Designing an antibody against ribosomal protein bS16

This site posed a problem of mixed chemistry: charged side chains, which are costly to bury without a partner, lay among greasy ones spread over helices, strands and loops. The target was small ribosomal subunit protein bS16 from Atribacterota, and the binder was an antibody Fv. All structures and binding effects described here were computed, and none was measured.

Target: MAVKLRLTKIGRKHAPYYRIVAIDSQKARDGKPVEILGNYSPIVNPPLWSVNFDRIQYWLSNGATMSDKVKALLKQTERPGIE

Starting design: VH: DVQLQESGPSLVKPSQTLSLTCSVTGDTSFILSWSWIRKFPGNRLEYMGYVRNSGIAYYNPSLKSRISITRDTSKNQYYLDLNSVTTEDTATYYCANYSLDYWGQGTLVTVSA VL: DIVLTQSPATLSVTPGNSVSLSCRASQSVFEDVHWYQQKSHESPRLLIKYTNTRESGIPSRFSGSGSGTDFTLSINSVETEDFGMYFCQQVLRLPHTFGGGTKLEIK

Predicted starting complex, target first:
Amino acid sequence: MAVKLRLTKIGRKHAPYYRIVAIDSQKARDGKPVEILGNYSPIVNPPLWSVNFDRIQYWLSNGATMSDKVKALLKQTERPGIE
Amino acid sequence: DVQLQESGPSLVKPSQTLSLTCSVTGDTSFILSWSWIRKFPGNRLEYMGYVRNSGIAYYNPSLKSRISITRDTSKNQYYLDLNSVTTEDTATYYCANYSLDYWGQGTLVTVSA
Amino acid sequence: DIVLTQSPATLSVTPGNSVSLSCRASQSVFEDVHWYQQKSHESPRLLIKYTNTRESGIPSRFSGSGSGTDFTLSINSVETEDFGMYFCQQVLRLPHTFGGGTKLEIK
Repeated sequence: MAVKLRLTKIGRKHAPYYRIVAIDSQKARDGKPVEILGNYSPIVNPPLWSVNFDRIQYWLSNGATMSDKVKALLKQTERPGIE
Repeated sequence: DVQLQESGPSLVKPSQTLSLTCSVTGDTSFILSWSWIRKFPGNRLEYMGYVRNSGIAYYNPSLKSRISITRDTSKNQYYLDLNSVTTEDTATYYCANYSLDYWGQGTLVTVSA
Repeated sequence: DIVLTQSPATLSVTPGNSVSLSCRASQSVFEDVHWYQQKSHESPRLLIKYTNTRESGIPSRFSGSGSGTDFTLSINSVETEDFGMYFCQQVLRLPHTFGGGTKLEIK
């Protein structure tokens, strides 16, 4: 199973939320995730951050790849005081 | 196969600092953050915060001016300091990993004059 | 903070019967609810993540459902080992908050 970490959109048209998910890269883009790893909302100030760093590390250590958007999001969490 | 254990005083006087240690054994190679949770009399649970192995911490805003969570990763020890305690801080204190699937046994801390 | 309200506060049941425990959130948390069991003198035990995903080793008689603001933990054919406290938790945003708990006790 080749796993990719990516963002998927949840929520409604006027209240978007995103999940960080681990997904089997061989399934359709909108397939069910193997695991939910966190969430984020661009419309909340400060943005909602509930990131499971342990499970992200687990998947990366087991060969998972990341989308560019997930990479960018995780870099934001490296700043003190965010999340 | 991960084990957590809280240690520290069971009795603290009001206005003092409550200091607890979480000691961790087992394979923690995939665990990068450690949480403190407390359970009040009456079964109310409160998430207090976490510290990442990097030292970056999150604190529940209800506690932010009074709480510090730190770590010594070379000892696999994680620390809670809660300043200026009152009797309302009487609770059972737990350490856990961030995902809350490994918990310590809990330690009861009573704040009393 | 997102408030979770659990009901009933106490639920008395004869072993072998089925029960449902309610958790309601003060605002939508999508599917981001976890459930925990805590027996006397034990630490909490994670049962279910994200509404309906059972943790490894959790018996299939435990199941979860719901979305948005209304969530349910169901226990089919309650066994004597199931008595204790049950807590829901929202994990949508920090601080992660818990419900007040439901005590499951023998009738």

Numbering runs sequentially along each chain. Antibody residues are marked VH or VL, and unmarked residues are the target's. Each variant was made from, and compared with, the working design, meaning the best so far.

1. The first variant combined VH Phe30 to Lys, VH Ile31 to Thr, VH Arg52 to Leu and VL Leu92 to Thr. The old residues touched, respectively, Tyr58 and Ser61; Asp54; Phe53 and Thr77; and Tyr17 and Asn39. Predicted binding was weaker. The pose shifted, VH Lys30 found no steady partner, and hydrogen bonds to Thr77 and Asn39 disappeared. The blame could not be assigned to one substitution.

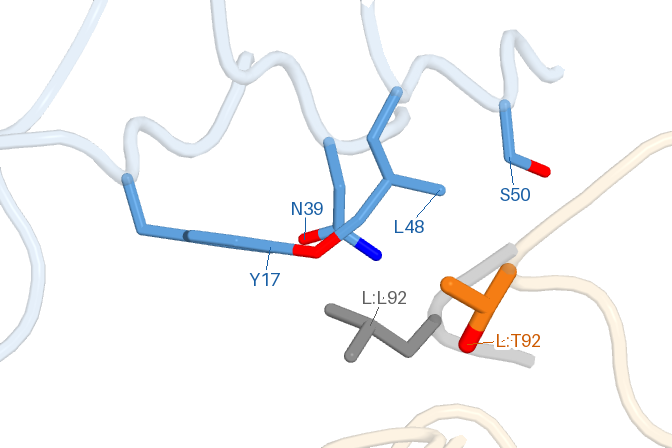
VL Leu92 to Thr near Tyr17, Asn39 and Leu48, with the old side chain gray, the new one orange and target residues blue. These views use one predicted model apiece and draw its polar contacts as dashes; the text counts only contacts that most of the models share.

2. VH Ser99 to His replaced a hydrogen-bond partner of Asn52. Predicted binding fell sharply, and no reliable pose emerged. A ring may have been too bulky for the space serine occupied.

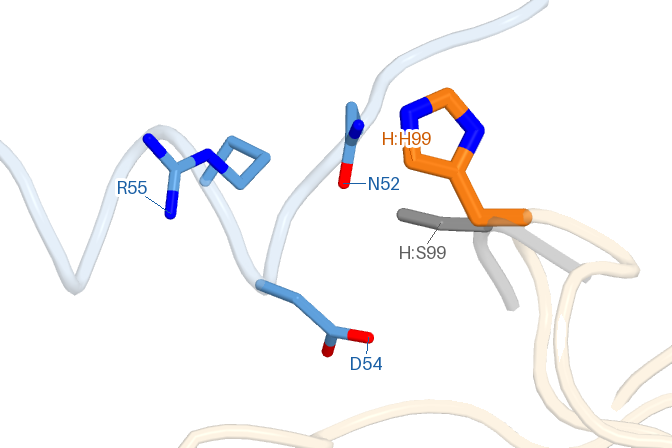
VH Ser99 to His, with Asn52, Asp54 and Arg55.

3. VL Arg93 to Leu altered a residue that only grazed Leu48 and Ser50. The result was much weaker predicted binding. The complex could not be modelled with confidence, which such slight contacts did not explain.

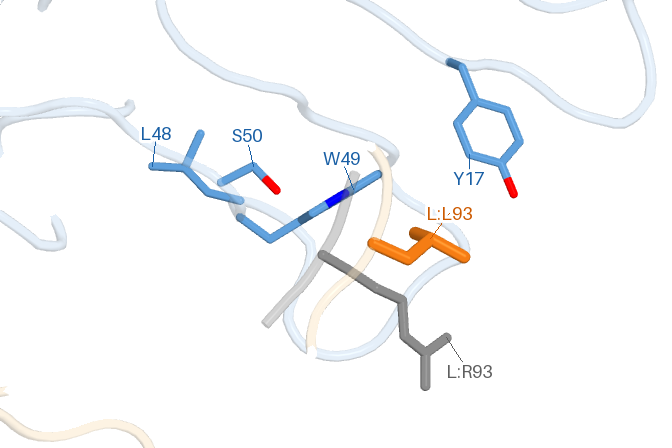
VL Arg93 to Leu, with Leu48, Trp49 and Ser50.

4. Next came VH Tyr50 to Val, VH Arg52 to Leu, VH Tyr58 to Lys and VL Phe30 to Val. VH Tyr50 had hydrogen-bonded to Glu83, which VH Tyr58 brushed. VH Arg52 had held Phe53 and Thr77, and VL Phe30 had covered Ile10, Gly11 and Tyr17. Predicted binding was far weaker, without a dependable pose. Stripping aromatic surface and polar partners together probably removed too much support.

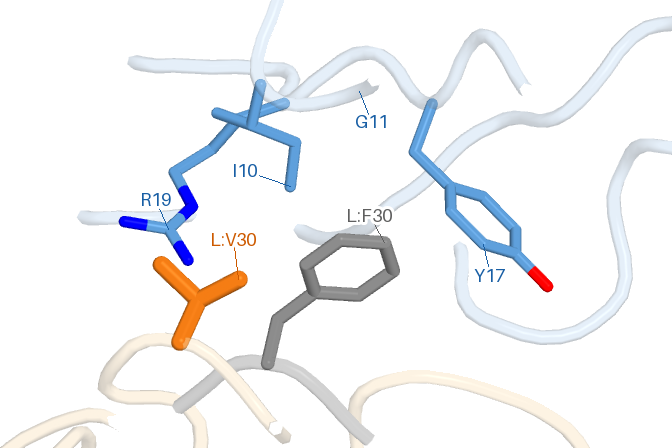
VL Phe30 to Val, with Ile10, Gly11 and Tyr17.

5. VL Val91 to Glu changed a residue whose backbone hydrogen-bonded to Ser50. Predicted binding became much weaker. That bond survived, although VL Leu92 lost its own to Asn39. An unpaired charge at the interface was a plausible cost.

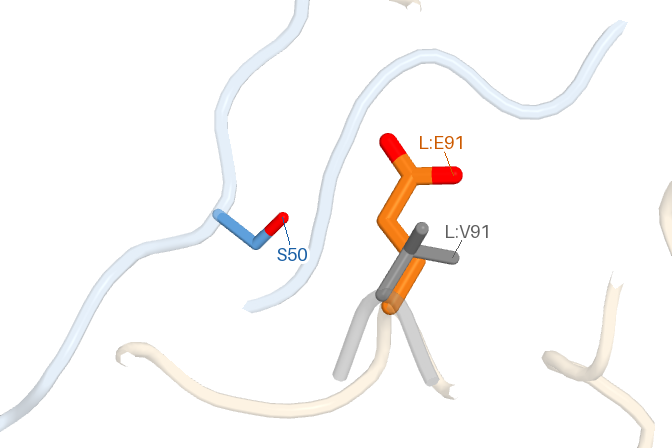
VL Val91 to Glu, with Ser50.

6. VH Tyr98 to Phe removed a hydroxyl bonded to the Val51 backbone, from a ring lying against Val51 and Asn52. Predicted binding was stronger, and this became the working design. The ring kept its contacts, and VH Ser33 gained a hydrogen bond to Asp54. That adjustment may have offset the lost bond.

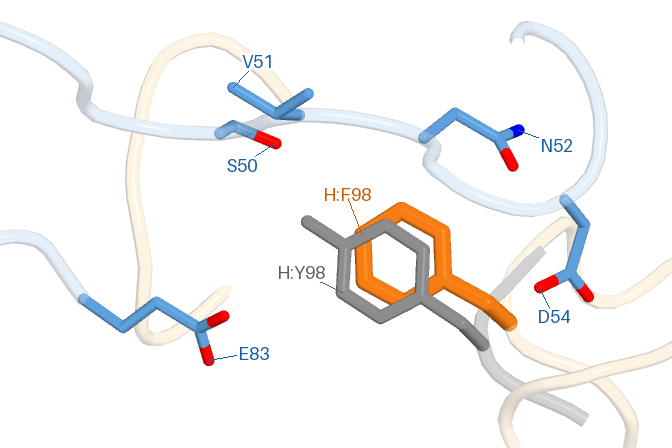
VH Tyr98 to Phe, with Val51, Asn52 and Asp54.

7. VL Asp32 to Trp replaced a residue that had made a salt bridge with Arg19 and, in the starting design, a hydrogen bond to Asn39. Far weaker predicted binding followed, with no trustworthy pose. Tryptophan could not balance the arginine's charge and probably crowded the site.

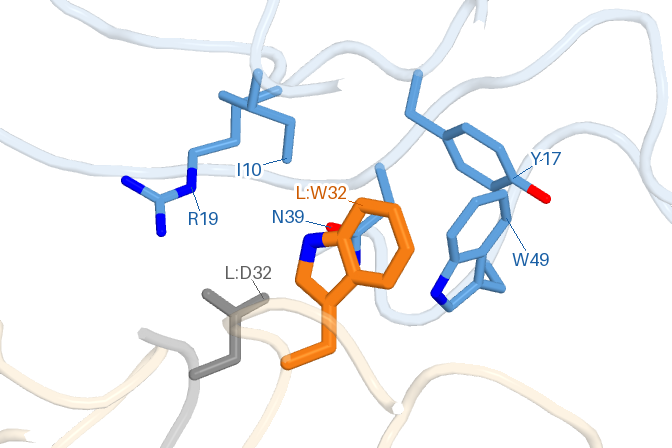
VL Asp32 to Trp, with Arg19 and Asn39.

8. This variant joined VH Leu32 to Ile, VH Arg52 to Asn, VL Leu92 to Gln and VL Leu94 to Arg. The old residues met, in order, Asp54 and Gln57; Phe53 and, by a salt bridge, Glu83; Asn39 and Trp49; and, faintly, Trp49 and Ser50. Predicted binding dropped steeply. Both new VH residues reached Pro80 and both new VL residues met Trp49, but the Glu83 salt bridge was gone, one possible cause among several.

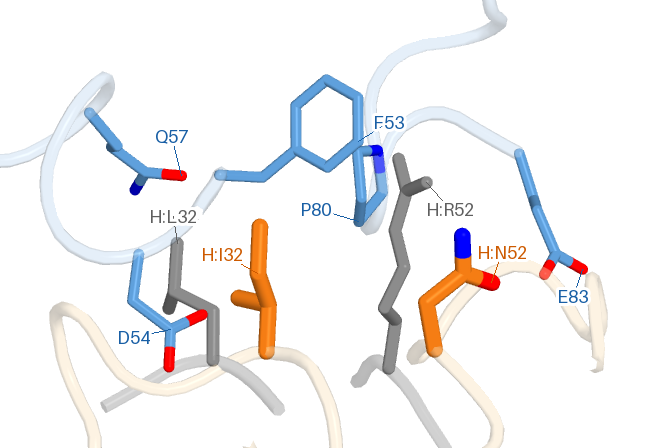
VH Leu32 to Ile and VH Arg52 to Asn, with Phe53, Asp54, Pro80 and Glu83.

9. VH Tyr50 to Ser shortened a side chain that hydrogen-bonded to Glu83. This weakened predicted binding. Serine only skimmed Trp49, its hydroxyl apparently unable to reach the glutamate.

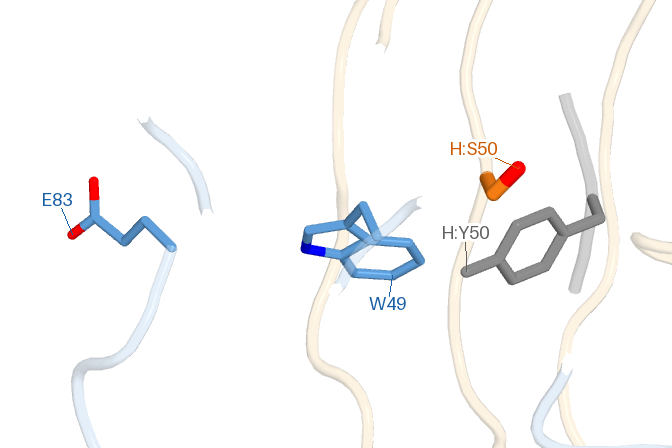
VH Tyr50 to Ser, with Trp49 and Glu83.

10. VH Ser54 to Leu came with VL Leu92 to Trp, VL Arg93 to Leu and VL Leu94 to Gln. The serine had no steady contact, VL Leu92 met Asn39 and Trp49, VL Arg93 leaned on Trp49, and VL Leu94 grazed Trp49 and Ser50. Predicted binding grew stronger, and all four were carried forward. VL Trp92 spanned Ile10, Tyr17, Asn39 and Trp49, with backbone hydrogen bonds to the last two. VL Leu93 rested against Trp49, while the other new residues made only light contact. The broad indole was an attractive explanation, but it was never isolated. VL Leu93, costly alone in variant 3, was evidently acceptable in this company.

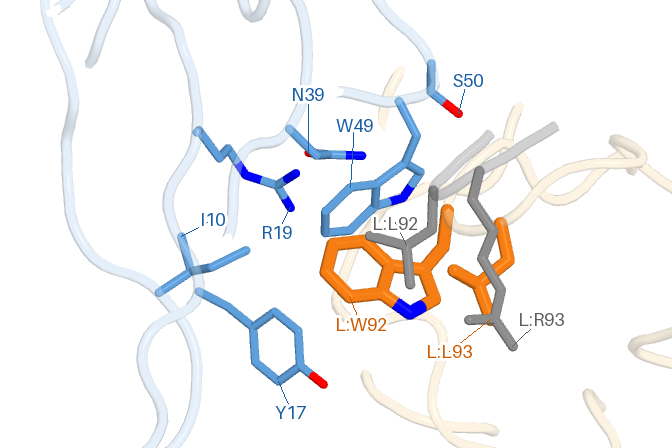
VL Leu92 to Trp and VL Arg93 to Leu, with Ile10, Tyr17, Asn39 and Trp49.

11. VL Val91 to Ile enlarged the residue whose backbone bonded to Ser50. Predicted binding was essentially unchanged, so valine stayed. The bond faded to a light touch. Since glutamate had kept that bond and fared much worse, nonpolar character seemed to matter more here.

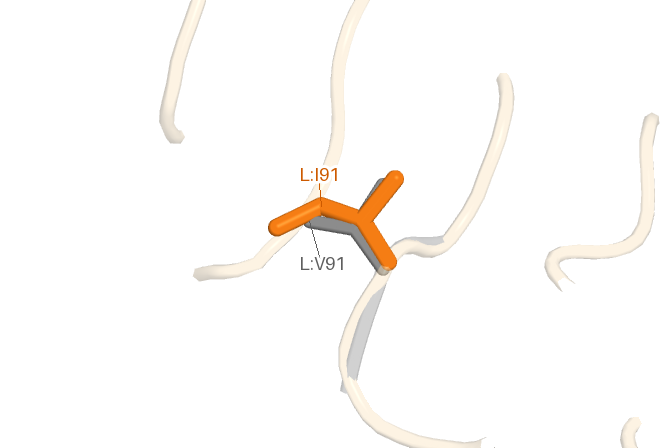
VL Val91 to Ile, with no target residue close enough to be drawn.

12. VH Ser33 to His changed a residue bonded to Asp54 through both backbone and side chain. Predicted binding held level, and serine was retained. Histidine kept the backbone bond and lay against Phe53, perhaps compensating for the lost hydroxyl.

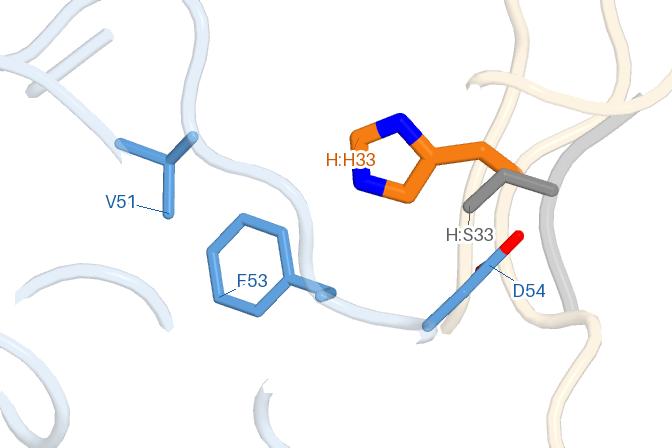
VH Ser33 to His, with Phe53 and Asp54.

13. VH Ser33 to Tyr put a larger ring in place of the same Asp54 partner. Predicted binding came out weaker. Tyrosine kept the backbone bond, touched Phe53 and Asp54, and hydrogen-bonded to the Val51 backbone. These added contacts did not explain the decline, though its size may have strained the fit.

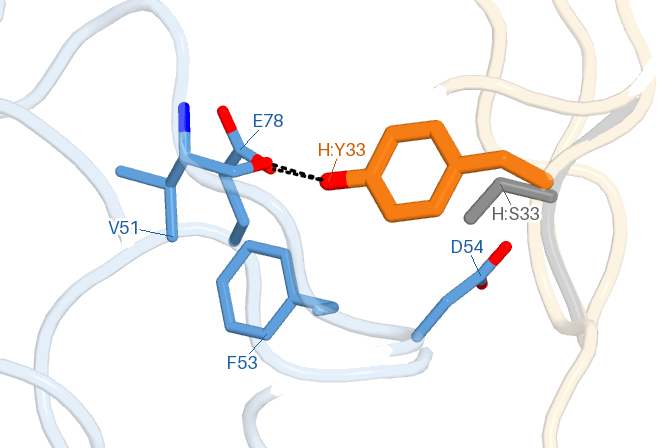
VH Ser33 to Tyr, with Val51, Phe53 and Asp54.

14. VH Phe98 to Tyr restored the hydroxyl to the ring beside Val51 and Asn52. Stronger predicted binding made this the working design. The hydrogen bond to the Val51 backbone returned. Because the opposite substitution had also helped, the hydroxyl's value may have depended on the changes from variant 10, or reflected uncertainty in the predictions.

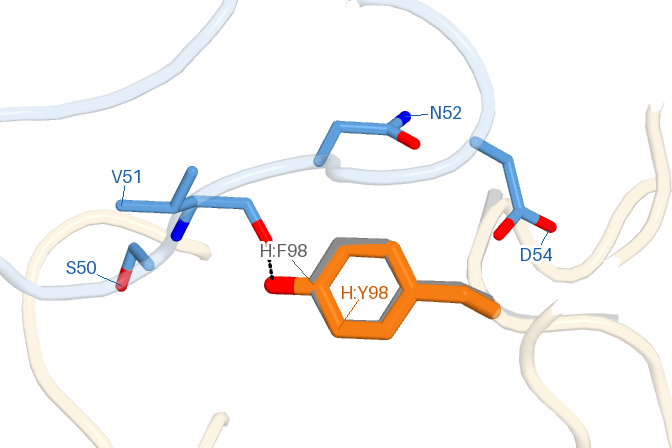
VH Phe98 to Tyr, with Val51 and Asn52.

15. VH Ser33 to Leu exchanged the hydroxyl bonded to Asp54 for a hydrocarbon group. Predicted binding barely moved, and serine again stayed. Leucine preserved the backbone bond and nestled against Phe53 and Asp54. As with histidine, moderate bulk seemed a fair trade for the side-chain bond.

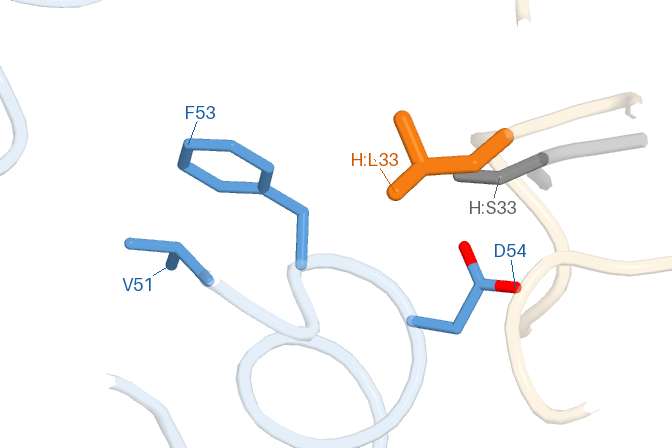
VH Ser33 to Leu, with Phe53 and Asp54.

16. VH Arg52 to His, VH Ile56 to Lys and VH Ala57 to Asn accompanied VL Glu31 to Phe. The arginine had engaged Phe53, Thr77 and Glu83, and the isoleucine Arg79, Pro80 and Glu83. The alanine had paired backbones with Gly81 and Glu83, and the glutamate had formed a salt bridge with Arg19. Predicted binding was much weaker. Both salt bridges and the backbone pairing vanished, while VH Lys56 touched Glu78 instead. Any of these losses could have contributed.

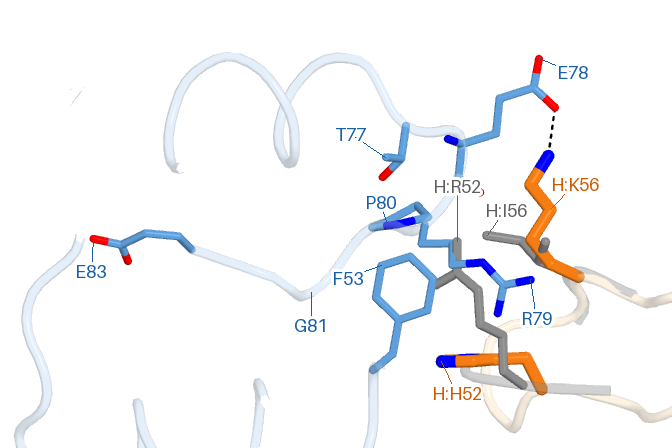
VH Ile56 to Lys and VH Arg52 to His, with Phe53, Thr77, Glu78, Pro80 and Glu83.

17. VL Tyr50 to Phe took the hydroxyl off a ring resting on Ile36. No appreciable change in predicted binding resulted, and tyrosine was kept. Phenylalanine made the same contact, suggesting that the ring sufficed.

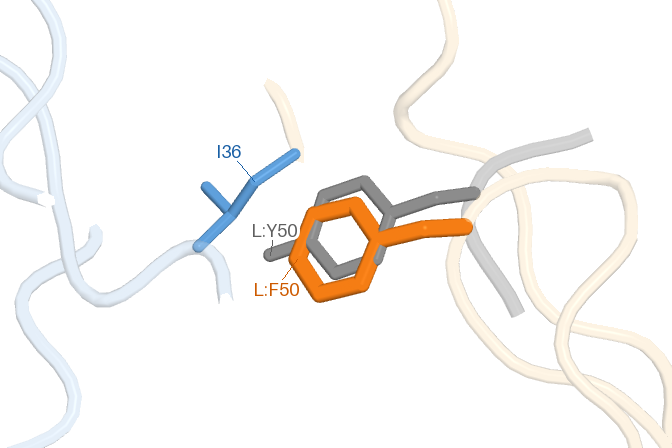
VL Tyr50 to Phe, with Ile36.

The best design overall was variant 14, with far stronger predicted binding than the start and a confidently modelled interface. It differed from the start by VH Ser54 to Leu, VL Leu92 to Trp, VL Arg93 to Leu and VL Leu94 to Gln.

Final design: VH: DVQLQESGPSLVKPSQTLSLTCSVTGDTSFILSWSWIRKFPGNRLEYMGYVRNLGIAYYNPSLKSRISITRDTSKNQYYLDLNSVTTEDTATYYCANYSLDYWGQGTLVTVSA VL: DIVLTQSPATLSVTPGNSVSLSCRASQSVFEDVHWYQQKSHESPRLLIKYTNTRESGIPSRFSGSGSGTDFTLSINSVETEDFGMYFCQQVWLQPHTFGGGTKLEIK

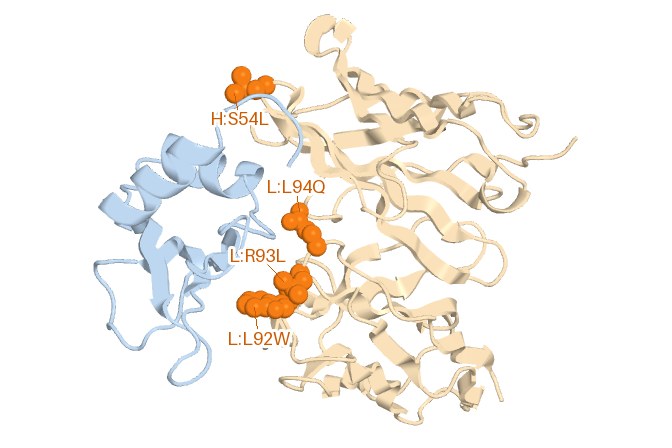
The final complex, with the target pale blue, the binder pale orange and side chains that differ from the start as orange spheres.

The predictions favored a binder that paired the target's charges and covered its greasy patches. Arg19 took acidic partners at VL 31 and 32. Glu83 took the long reach of VH Tyr50 and VH Arg52, while VH Ile56 and VH Ala57 lay along the target's tail. Aromatic rings suited VH 98 against Val51 and Asn52, VL 50 against Ile36, VL 92 between Tyr17 and Trp49, and VH 30 and VL 30 on their nearby surfaces. The evidence for VH 30, 52, 56 and 57 and VL 30, 31 and 92 came only from grouped substitutions.

Elsewhere the predictions favored a small polar residue at VH 99, a nonpolar one at VL 91, and small or moderate bulk at VH 33, whose backbone held Asp54. They argued against histidine at VH 99, tyrosine at VH 33, glutamate at VL 91, tryptophan at VL 32, shortening VH Tyr50, and introducing VL Leu93 without its accompanying substitutions.